The target is the flagellar protein FliT from Clostridium, or possibly one domain of it. Its binding site is a long, mostly helical surface on which nonpolar patches lie among acidic and basic side chains.

Target sequence: MKLDLERDMENLRDVTCELIDKLQKNDYDALENLMDERQKLLDNLEKLHCTKERYRDAIDQFQVITFQQKLSKIMAEKKHKLREKIDDISRRKSLTKGYNKHIGASIFSKKI

Starting design, a 68-residue minibinder with two helices: MKINFKSKKELFLYLKMWVLELIEVIIEFLIIRISESKKEGKENLKKKIAKERKRYRRYKRKFERKKQ

Backbone model:
């Protein structure tokens, strides 16, 4: 029980660090497997029968919130850069066709 | 940084919801790859985007149920 919580929190930190590293290196092909691994770890951690204090202590020990915030920051930075590239591509196509195009808006206008 | 959570449910919802933004990043990357790819590769990339959109919807529905 105690070993499971600390082991899984350590693995969560390690996967989170690997996600950050892959994003920093623009290695987008690696992200799907790491994403699924991280979500599985979180599902397993949630199922443990531990007190709120034990969760808090393990989160502090492995700096889980710190790495979560770092992951969120790098994702936002990469998302912004990729959207700038998409907008640039849309402007080039608009010059060619004379059509109002914003590829980013098109991708998210469909119902999810 | 300081994040206070009131419950185990709130903590894990916070830790899990990041995945929606990552899927958006992956989709944006795939759109750029389509624009740069030659004709033969585009269909495979379009299939990948459709797969990621399904993954996004699946996670989003899961999180909406937990908020109830």
């Amino acid at each position: 029980m105690k070993l499971d919580l600390e082991r899984d929190m350590e693995n969560l930190r390690d996967v989170t660090c690997e996600l950050i590293d892959k994003l920093q290196k623009n290695d987008y092909d690696a992200l799907e497997n790491l994403m699924d691994e991280r979500q599985k770890l979180l599902d397993n951690l949630e199922k443990l029968h531990c007190t709120k204090e034990r969760y808090r202590d393990a989160i502090d020990q492995f700096q889980v919130i710190t790495f979560q915030q770092k992951l969120s920051k790098i994702m936002a930075e990469k998302k912004h850069k990729l959207r700038e590239k998409i907008d640039d591509i849309s402007r080039r196509k608009s010059l060619t066709k004379g059509y109002n195009k914003h590829i980013g808006a098109s991708i998210f206008s469909k119902k999810i | 940084m300081k994040i206070n959570f009131k419950s185990k449910k709130e903590l894990f919802l916070y830790l899990k919801m990041w995945v929606l933004e990552l899927i958006e990043v992956i989709i944006e990357f795939l759109i750029i790859r389509i624009s740069e790819s030659k004709k033969e590769g585009k269909e495979n990339l379009k299939k990948k985007i459709a797969k990621e959109r399904k993954r996004y919807r699946r996670y989003k529905r899961k999180f909406e149920r937990k908020k109830q």

The binder's first helix makes most of the contacts, running from target L42 and Y55, past M35 and M75, to L82 and I86. All structures and outcomes here come from computation, and none was measured in an experiment. Each trial edits the template, meaning the best design so far, and is compared with it.

Q: In trial 1, E21G removes a first-helix side chain that rests against target M75. What happens?

A: Predicted affinity is about unchanged, and the template stays. G21 only grazes M75, while binder N4 gains a hydrogen bond to target R56 and binder K51 a salt bridge to target E32. Either the glutamate contributes little or these gains offset its loss.

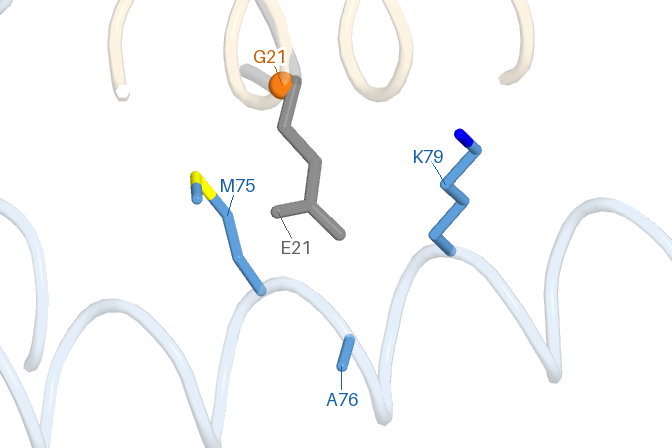
E21G is shown with target M75, A76 and K79, with the old side chain gray, the new residue orange and the target's residues blue. Throughout, dashed lines are the polar contacts of just the one model drawn; the text follows the consensus of the predictions, so the two can differ.

Q: Binder L22, midway along the first helix, sits among target L23, L31, M35 and M75. How does L22W fare in trial 2?

A: It is a far poorer predicted binder and is dropped. The binder adopts a different pose, with W22 against target E32 and M35. The indole is probably too bulky for the nonpolar hollow that holds leucine.

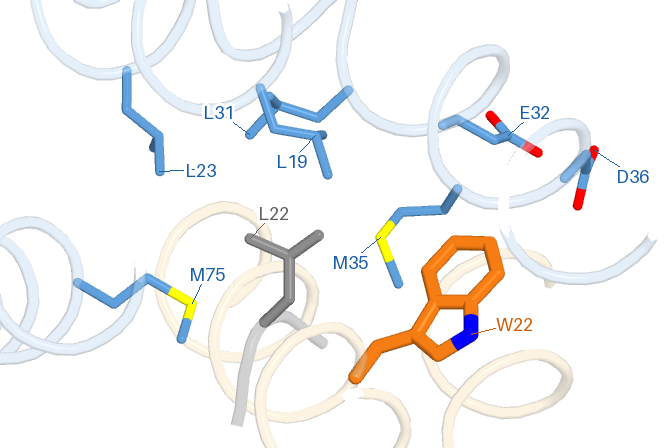
L22W is shown among target residues including L23, L31, E32, M35 and M75.

Q: Trial 3 makes I32V, late in the first helix, where isoleucine contacts target L82, K85 and I86. What does one carbon fewer do?

A: The edit is predicted to be harmless, but is not kept. V32 loses L82 and retains K85 and I86, so a smaller branched side chain seems to cover enough of this patch.

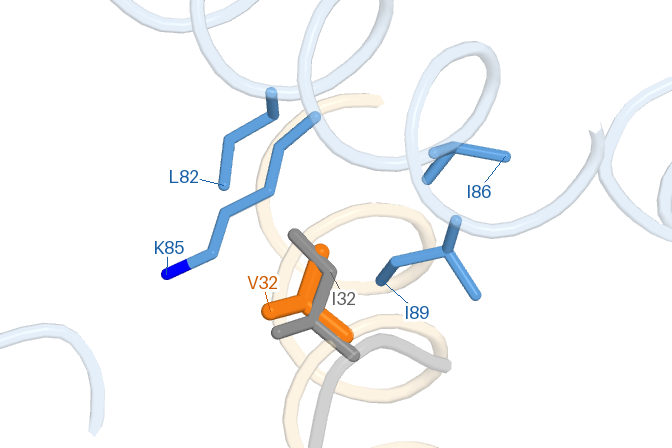
I32V is shown with target L82, K85, I86 and I89.

Q: Binder I27, in the first helix, leans on I107 in a target loop. What follows from I27F in trial 4?

A: The variant scores far below the template and is discarded. It cannot be placed reliably on the target, so its contacts are unknown. The larger, rigid ring may not fit where isoleucine does.

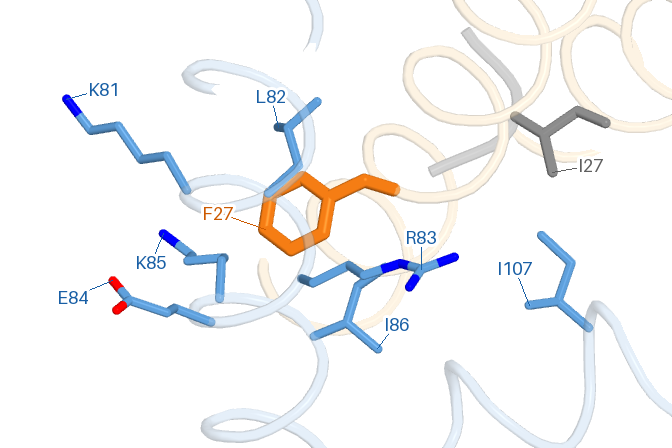
I27F is laid onto the template's pose, near target residues including L82, R83, I86 and I107.

Q: Trial 5 combines E21G, at the contact with target M75, and K46M, at a second-helix position with no stable target contact. How does the pair rank?

A: It ranks about level with the template, which stays. G21 only brushes target M75 and K79, and M46 finds no lasting partner. Neither original side chain appears essential here.

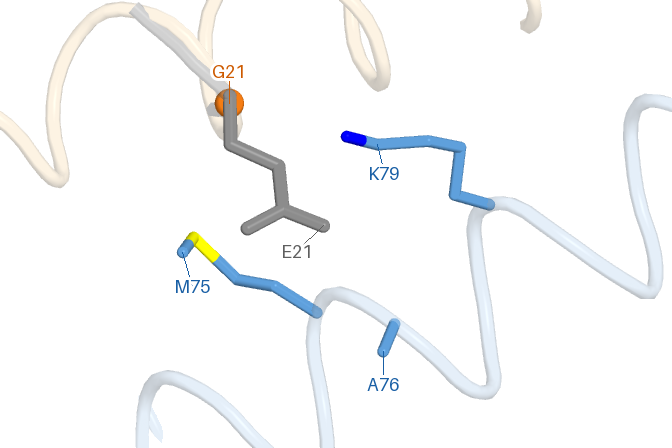
E21G is shown beside target M75, A76 and K79.

Q: Binder L11, early in the first helix, lies against target I59. What does its isomer do in trial 6, L11I?

A: Predicted affinity increases, and L11I enters the template. I11 itself makes only light contact with target K52, Y55 and I59. However, binder F5 now reaches target I65, and binder K8 trades its contacts with target E46 and L48 for a hydrogen bond to the C50 backbone and packing against T51. Branching closer to the backbone may let this end of the binder settle more favorably.

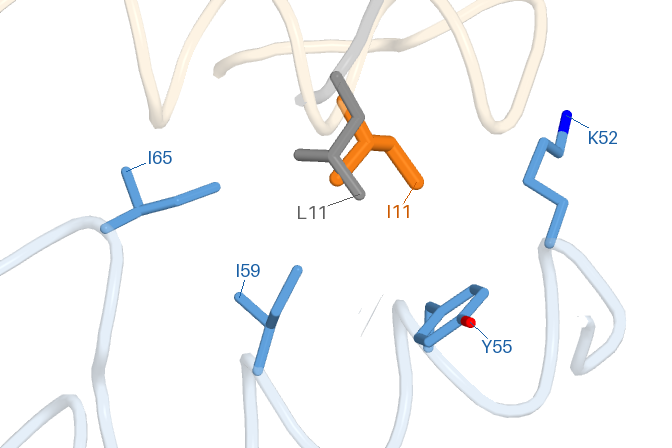
L11I is shown with target K52, Y55, I59 and I65.

Q: Trial 7 pairs S7Q, just before the first helix, with F63E in the second. The old residues only skim target K52 and Q39, respectively. What is the result?

A: The pair is predicted to be very harmful and is rejected. No dependable pose emerges, and such faint original contacts do not explain why. Serine may cap the first helix, or phenylalanine may support the binder's fold, but the two effects cannot be separated.

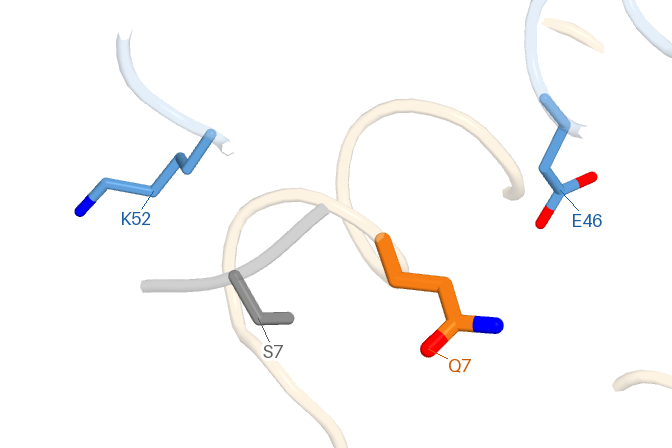
S7Q is laid onto the template's pose beside target E46 and K52.

Q: Binder K51, in the second helix, has no consistent target partner. What does K51R do in trial 8?

A: The design scores about the same, leaving the template unchanged. R51 also lacks a partner, although binder E28 gains packing against target R83. Keeping the positive charge at a position with no steady contact presumably changes little.

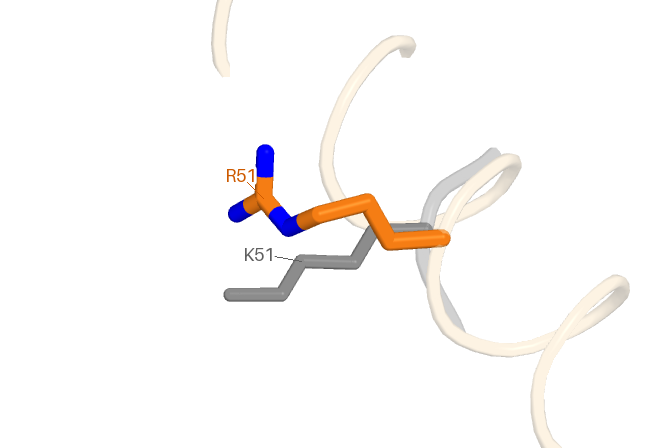
K51R is shown with no target residue near enough to draw.

Q: Trial 9 makes K8I and E52F. Binder K8 hydrogen-bonds to the target C50 backbone and touches T51, K52 and Y55, while second-helix E52 sits near the like-charged target E32. How do two nonpolar replacements fare?

A: Predicted affinity holds about steady, and the pair is not adopted. I8 keeps target K52 and Y55 but loses the hydrogen bond, and F52 lies against E32. Binder Y14 gains target I65 and Q68, while binder R55 leaves target M35. Relief of charge repulsion might balance the lost lysine contacts, or both edits might matter little.

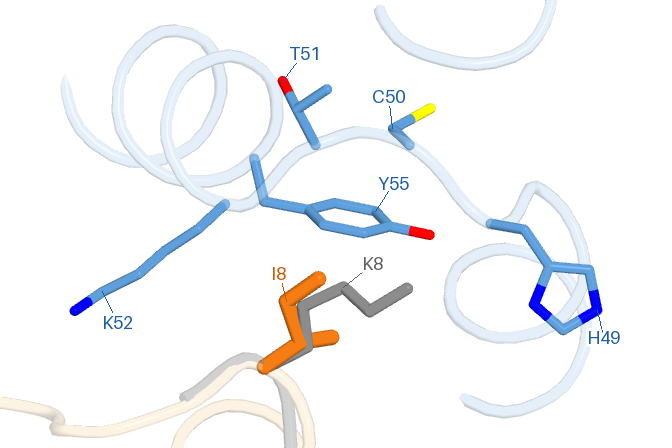
K8I is shown with target H49, C50, T51, K52 and Y55.

Q: Binder W18, in the first helix, contacts target L19, M35, R38, Q39, L71 and M75, and hydrogen-bonds to Q39. Trial 10 combines W18P with E52F, which replaces the glutamate near target E32. What happens?

A: This is a better predicted binder, and both edits join the template. P18 touches only target Q68, and F52 rests on E32. Binder L22 now reaches target L19, binder Y14 meets target Q68, and binder E21 forms a salt bridge with target K79, though binder R55 loses target M35. Proline usually strains a helix, but removing the large indole may let its neighbors seat more closely while F52 removes a repulsion. Neither edit is tested alone, so the credit belongs to the pair.

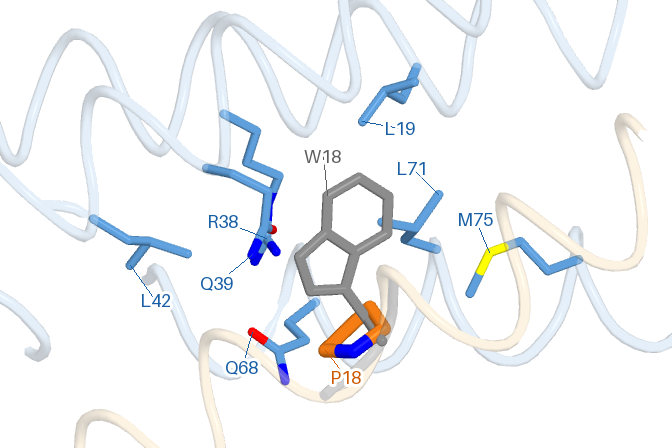
W18P is shown with target L19, R38, Q39, L42, Q68, L71 and M75.

Q: Trial 11 makes F29Y and Y56R. First-helix F29 lies against target Y28 and D29, whereas second-helix Y56 has no stable target contact. How does the variant score?

A: It roughly ties with the template and is not kept. Y29 retains both contacts and adds a hydrogen bond to D29, binder R56 stays unengaged, and binder E28 gains packing against target R83. The new hydrogen bond may merely replace one to water.

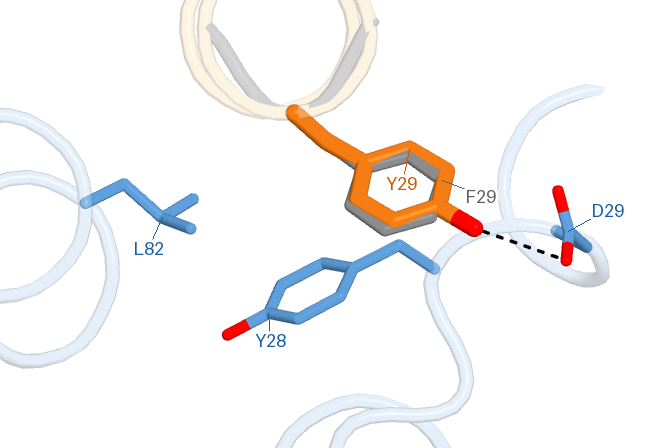
F29Y is shown with target Y28, D29 and L82.

Q: In the second helix, binder K48 has no lasting target contact and F52 touches target E32. What do K48F and F52H do in trial 12?

A: Predicted affinity decreases sharply, so the template stands. F48 presses against target E32 and M35, while H52 hydrogen-bonds to E32 and touches M35. Binder K51 gains a salt bridge to target D36, but binder E21, E36 and R55 lose theirs to target K79, K85 and E32. The new contacts may pull the binder out of its earlier alignment, though neither edit can be blamed alone.

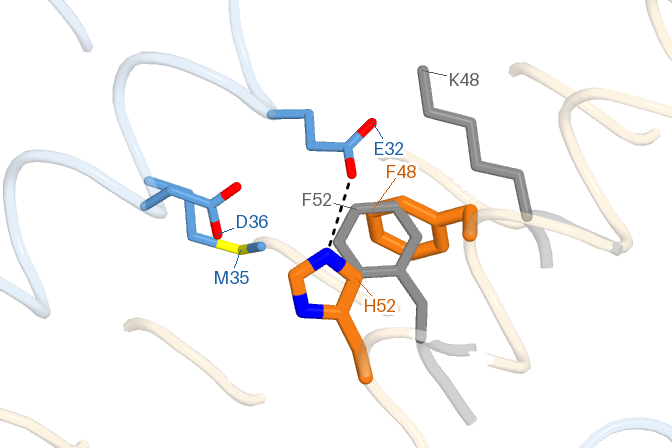
K48F and F52H are shown with target E32, M35 and D36, with the old binder laid onto the new pose.

Q: Trial 13 changes two first-helix aromatics with F12N and Y14H. F12 covers target L42, L45, E46 and Y55, while Y14 rests on target Q68 and hydrogen-bonds to it through its own backbone. What is the effect?

A: The pair is predicted to be harmless and is not carried forward. N12 touches E46 and hydrogen-bonds to Y55 and the L42 backbone, and H14 keeps the bond to Q68. Binder K8 shifts from target C50 and T51 to the backbone of L45, E46 and L48, while binder F5 loses target I65. New polar bonds plausibly make up for the lost packing.

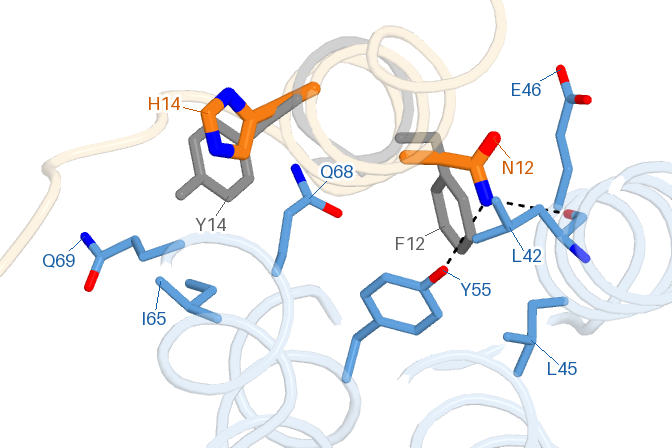
F12N and Y14H are shown with target residues including L42, L45, E46, Y55 and Q68.

Q: Binder L22 now nestles among target L19, M35 and M75. How does L22V fare in trial 14?

A: It ranks about the same, and leucine stays. V22 keeps M35 and M75 but loses L19, and binder F29 and I32 lose target D29 and I89, respectively. Taken with L22W on the earlier template, this suggests that the hollow accepts a smaller aliphatic group more readily than a much larger ring.

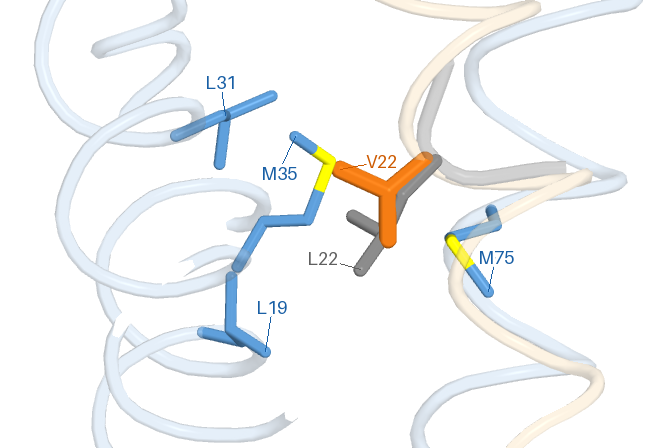
L22V is shown with target L19, L31, M35 and M75.

Q: Second-helix R55 forms salt bridges with target E32 and D36, while its neighbor Y56 has no steady partner. What comes of R55E and Y56L in trial 15?

A: Predicted affinity barely moves, and the template is retained. E55 puts a negative charge near D36, L56 remains unengaged, and binder E21 loses its bridge to target K79. The contacts do not explain this tolerance, although water can screen exposed charges.

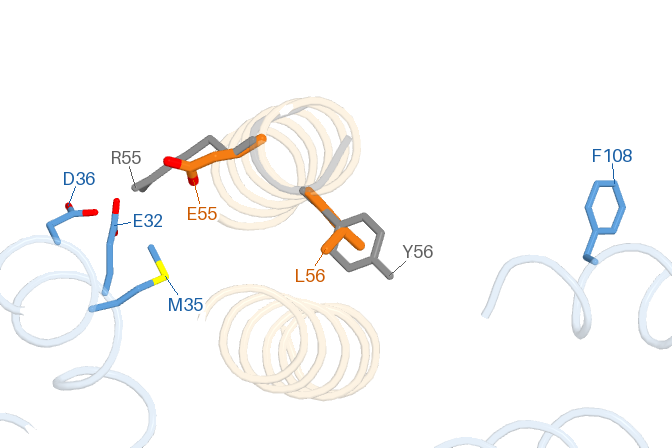
R55E and Y56L are shown with target E32, M35, D36 and F108.

Q: Trial 16 pairs F29Y with R33K, one helical turn apart. Binder F29 touches target Y28 and D29, and R33 forms a salt bridge with that aspartate. Where does the variant rank?

A: It lands alongside the template and is not adopted. Y29 keeps its packing and hydrogen-bonds to D29, while K33 preserves the bridge. Either positive side chain seems to serve, and the added hydroxyl again brings no evident gain.

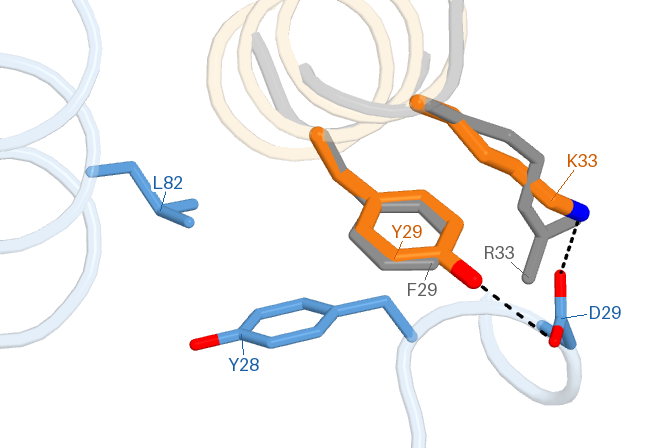
F29Y and R33K are shown with target Y28, D29 and L82.

Q: First-helix E24 forms a salt bridge with target K79 and touches I107. Binder K46 now contacts target I112 and hydrogen-bonds to its backbone. What do E24M and K46F do in trial 17?

A: Together they are predicted to be harmless, and the template stays. M24 still lies along K79 but loses the bridge and I107, and F46 makes no stable contact. The lost interactions are probably of modest value.

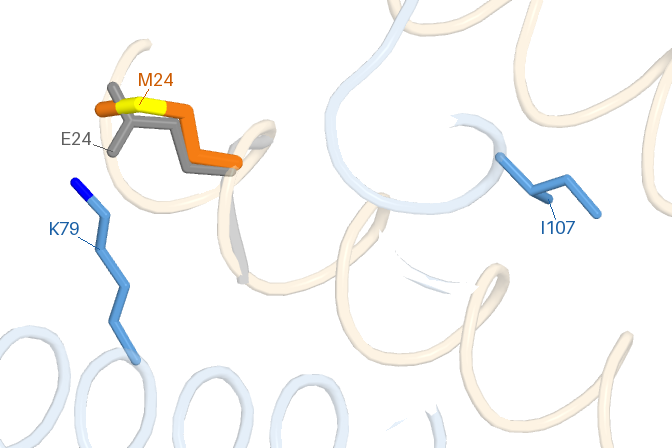
E24M is shown with target K79 and I107.

Q: In trial 18, F29E replaces the ring lying against target Y28 and D29 with an acid. How does it score?

A: It scores close to the template and is not kept. E29 retains Y28 and loses D29. Phenylalanine, tyrosine and glutamate all reach Y28, which may be all that this position needs.

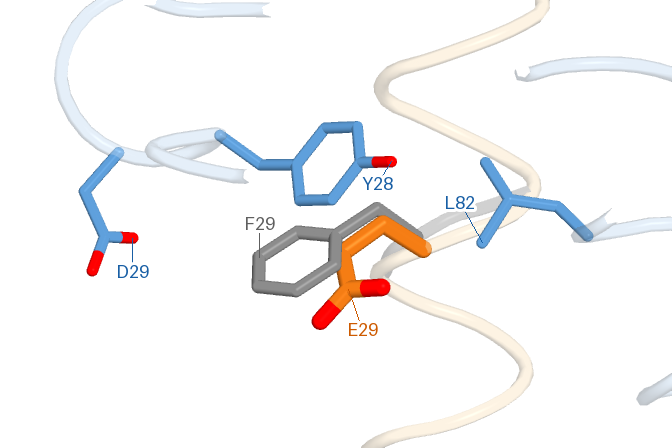
F29E is shown with target Y28, D29 and L82.

Q: Trial 19 makes F12R, at the patch of target L42, L45, E46 and Y55, and F52E, at the contact with target E32. What does exchanging both rings for charges do?

A: The variant ranks lower and is rejected. R12 keeps E46 and Y55 but loses both leucines, and E52 again places like charges together. Binder I11 gains target Y55, while binder K8 loses target T51. Arginine gives up packing without the hydrogen bonds that asparagine makes there, so that loss, the repulsion or both could be responsible.

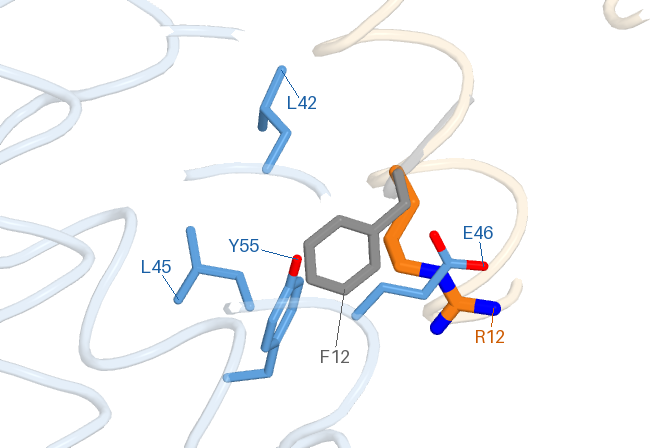
F12R is shown with target L42, L45, E46 and Y55.

The best design overall is the template from trial 10, which carries L11I, W18P and E52F. It is a better predicted binder than the start, and its interface is modelled with confidence.

Final sequence: MKINFKSKKEIFLYLKMPVLELIEVIIEFLIIRISESKKEGKENLKKKIAKFRKRYRRYKRKFERKKQ

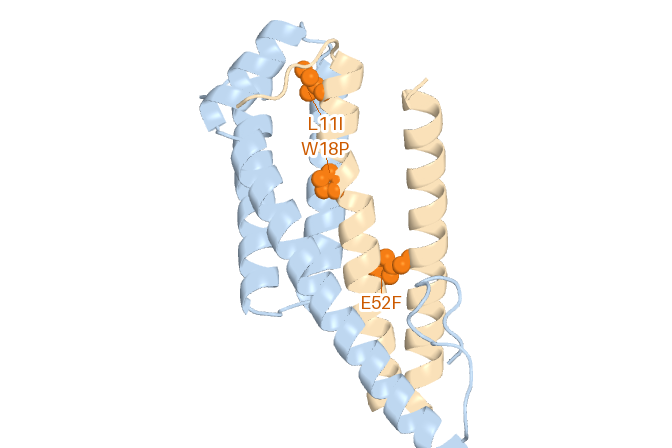
The whole final complex is shown with the target pale blue, the binder pale orange and the side chains that differ from the start as orange spheres.

For this target, the predictions favor a long first helix with a nonpolar face of moderate bulk. Binder position 22 suits leucine or valine against target M35 and M75, position 27 suits isoleucine beside target I107, and position 32 accepts isoleucine or valine at target K85 and I86. Isoleucine is preferred to leucine at binder position 11. At position 12, phenylalanine covers target L42, L45 and Y55, although a hydrogen-bonding asparagine is tolerated alongside Y14H. Proline at 18 is favored together with phenylalanine at 52, which faces target E32. Binder L15, V19, I23, V25 and I26 also line the modelled interface, but are untested.

Salt bridges flank this face, including binder K16 to target D43 and E46, binder E28 to target R83 and binder E36 to target K85. Those made by binder positions 21, 24 and 55 appear dispensable in the variants tried, and position 29 takes either a ring or an acid. The predictions most clearly disfavor large aromatics at 22 and 27. They also argue against the pairs S7Q with F63E, K48F with F52H, and F12R with F52E. Overall, they seem to reward how well the whole helix sits on the target more than how much any one side chain touches.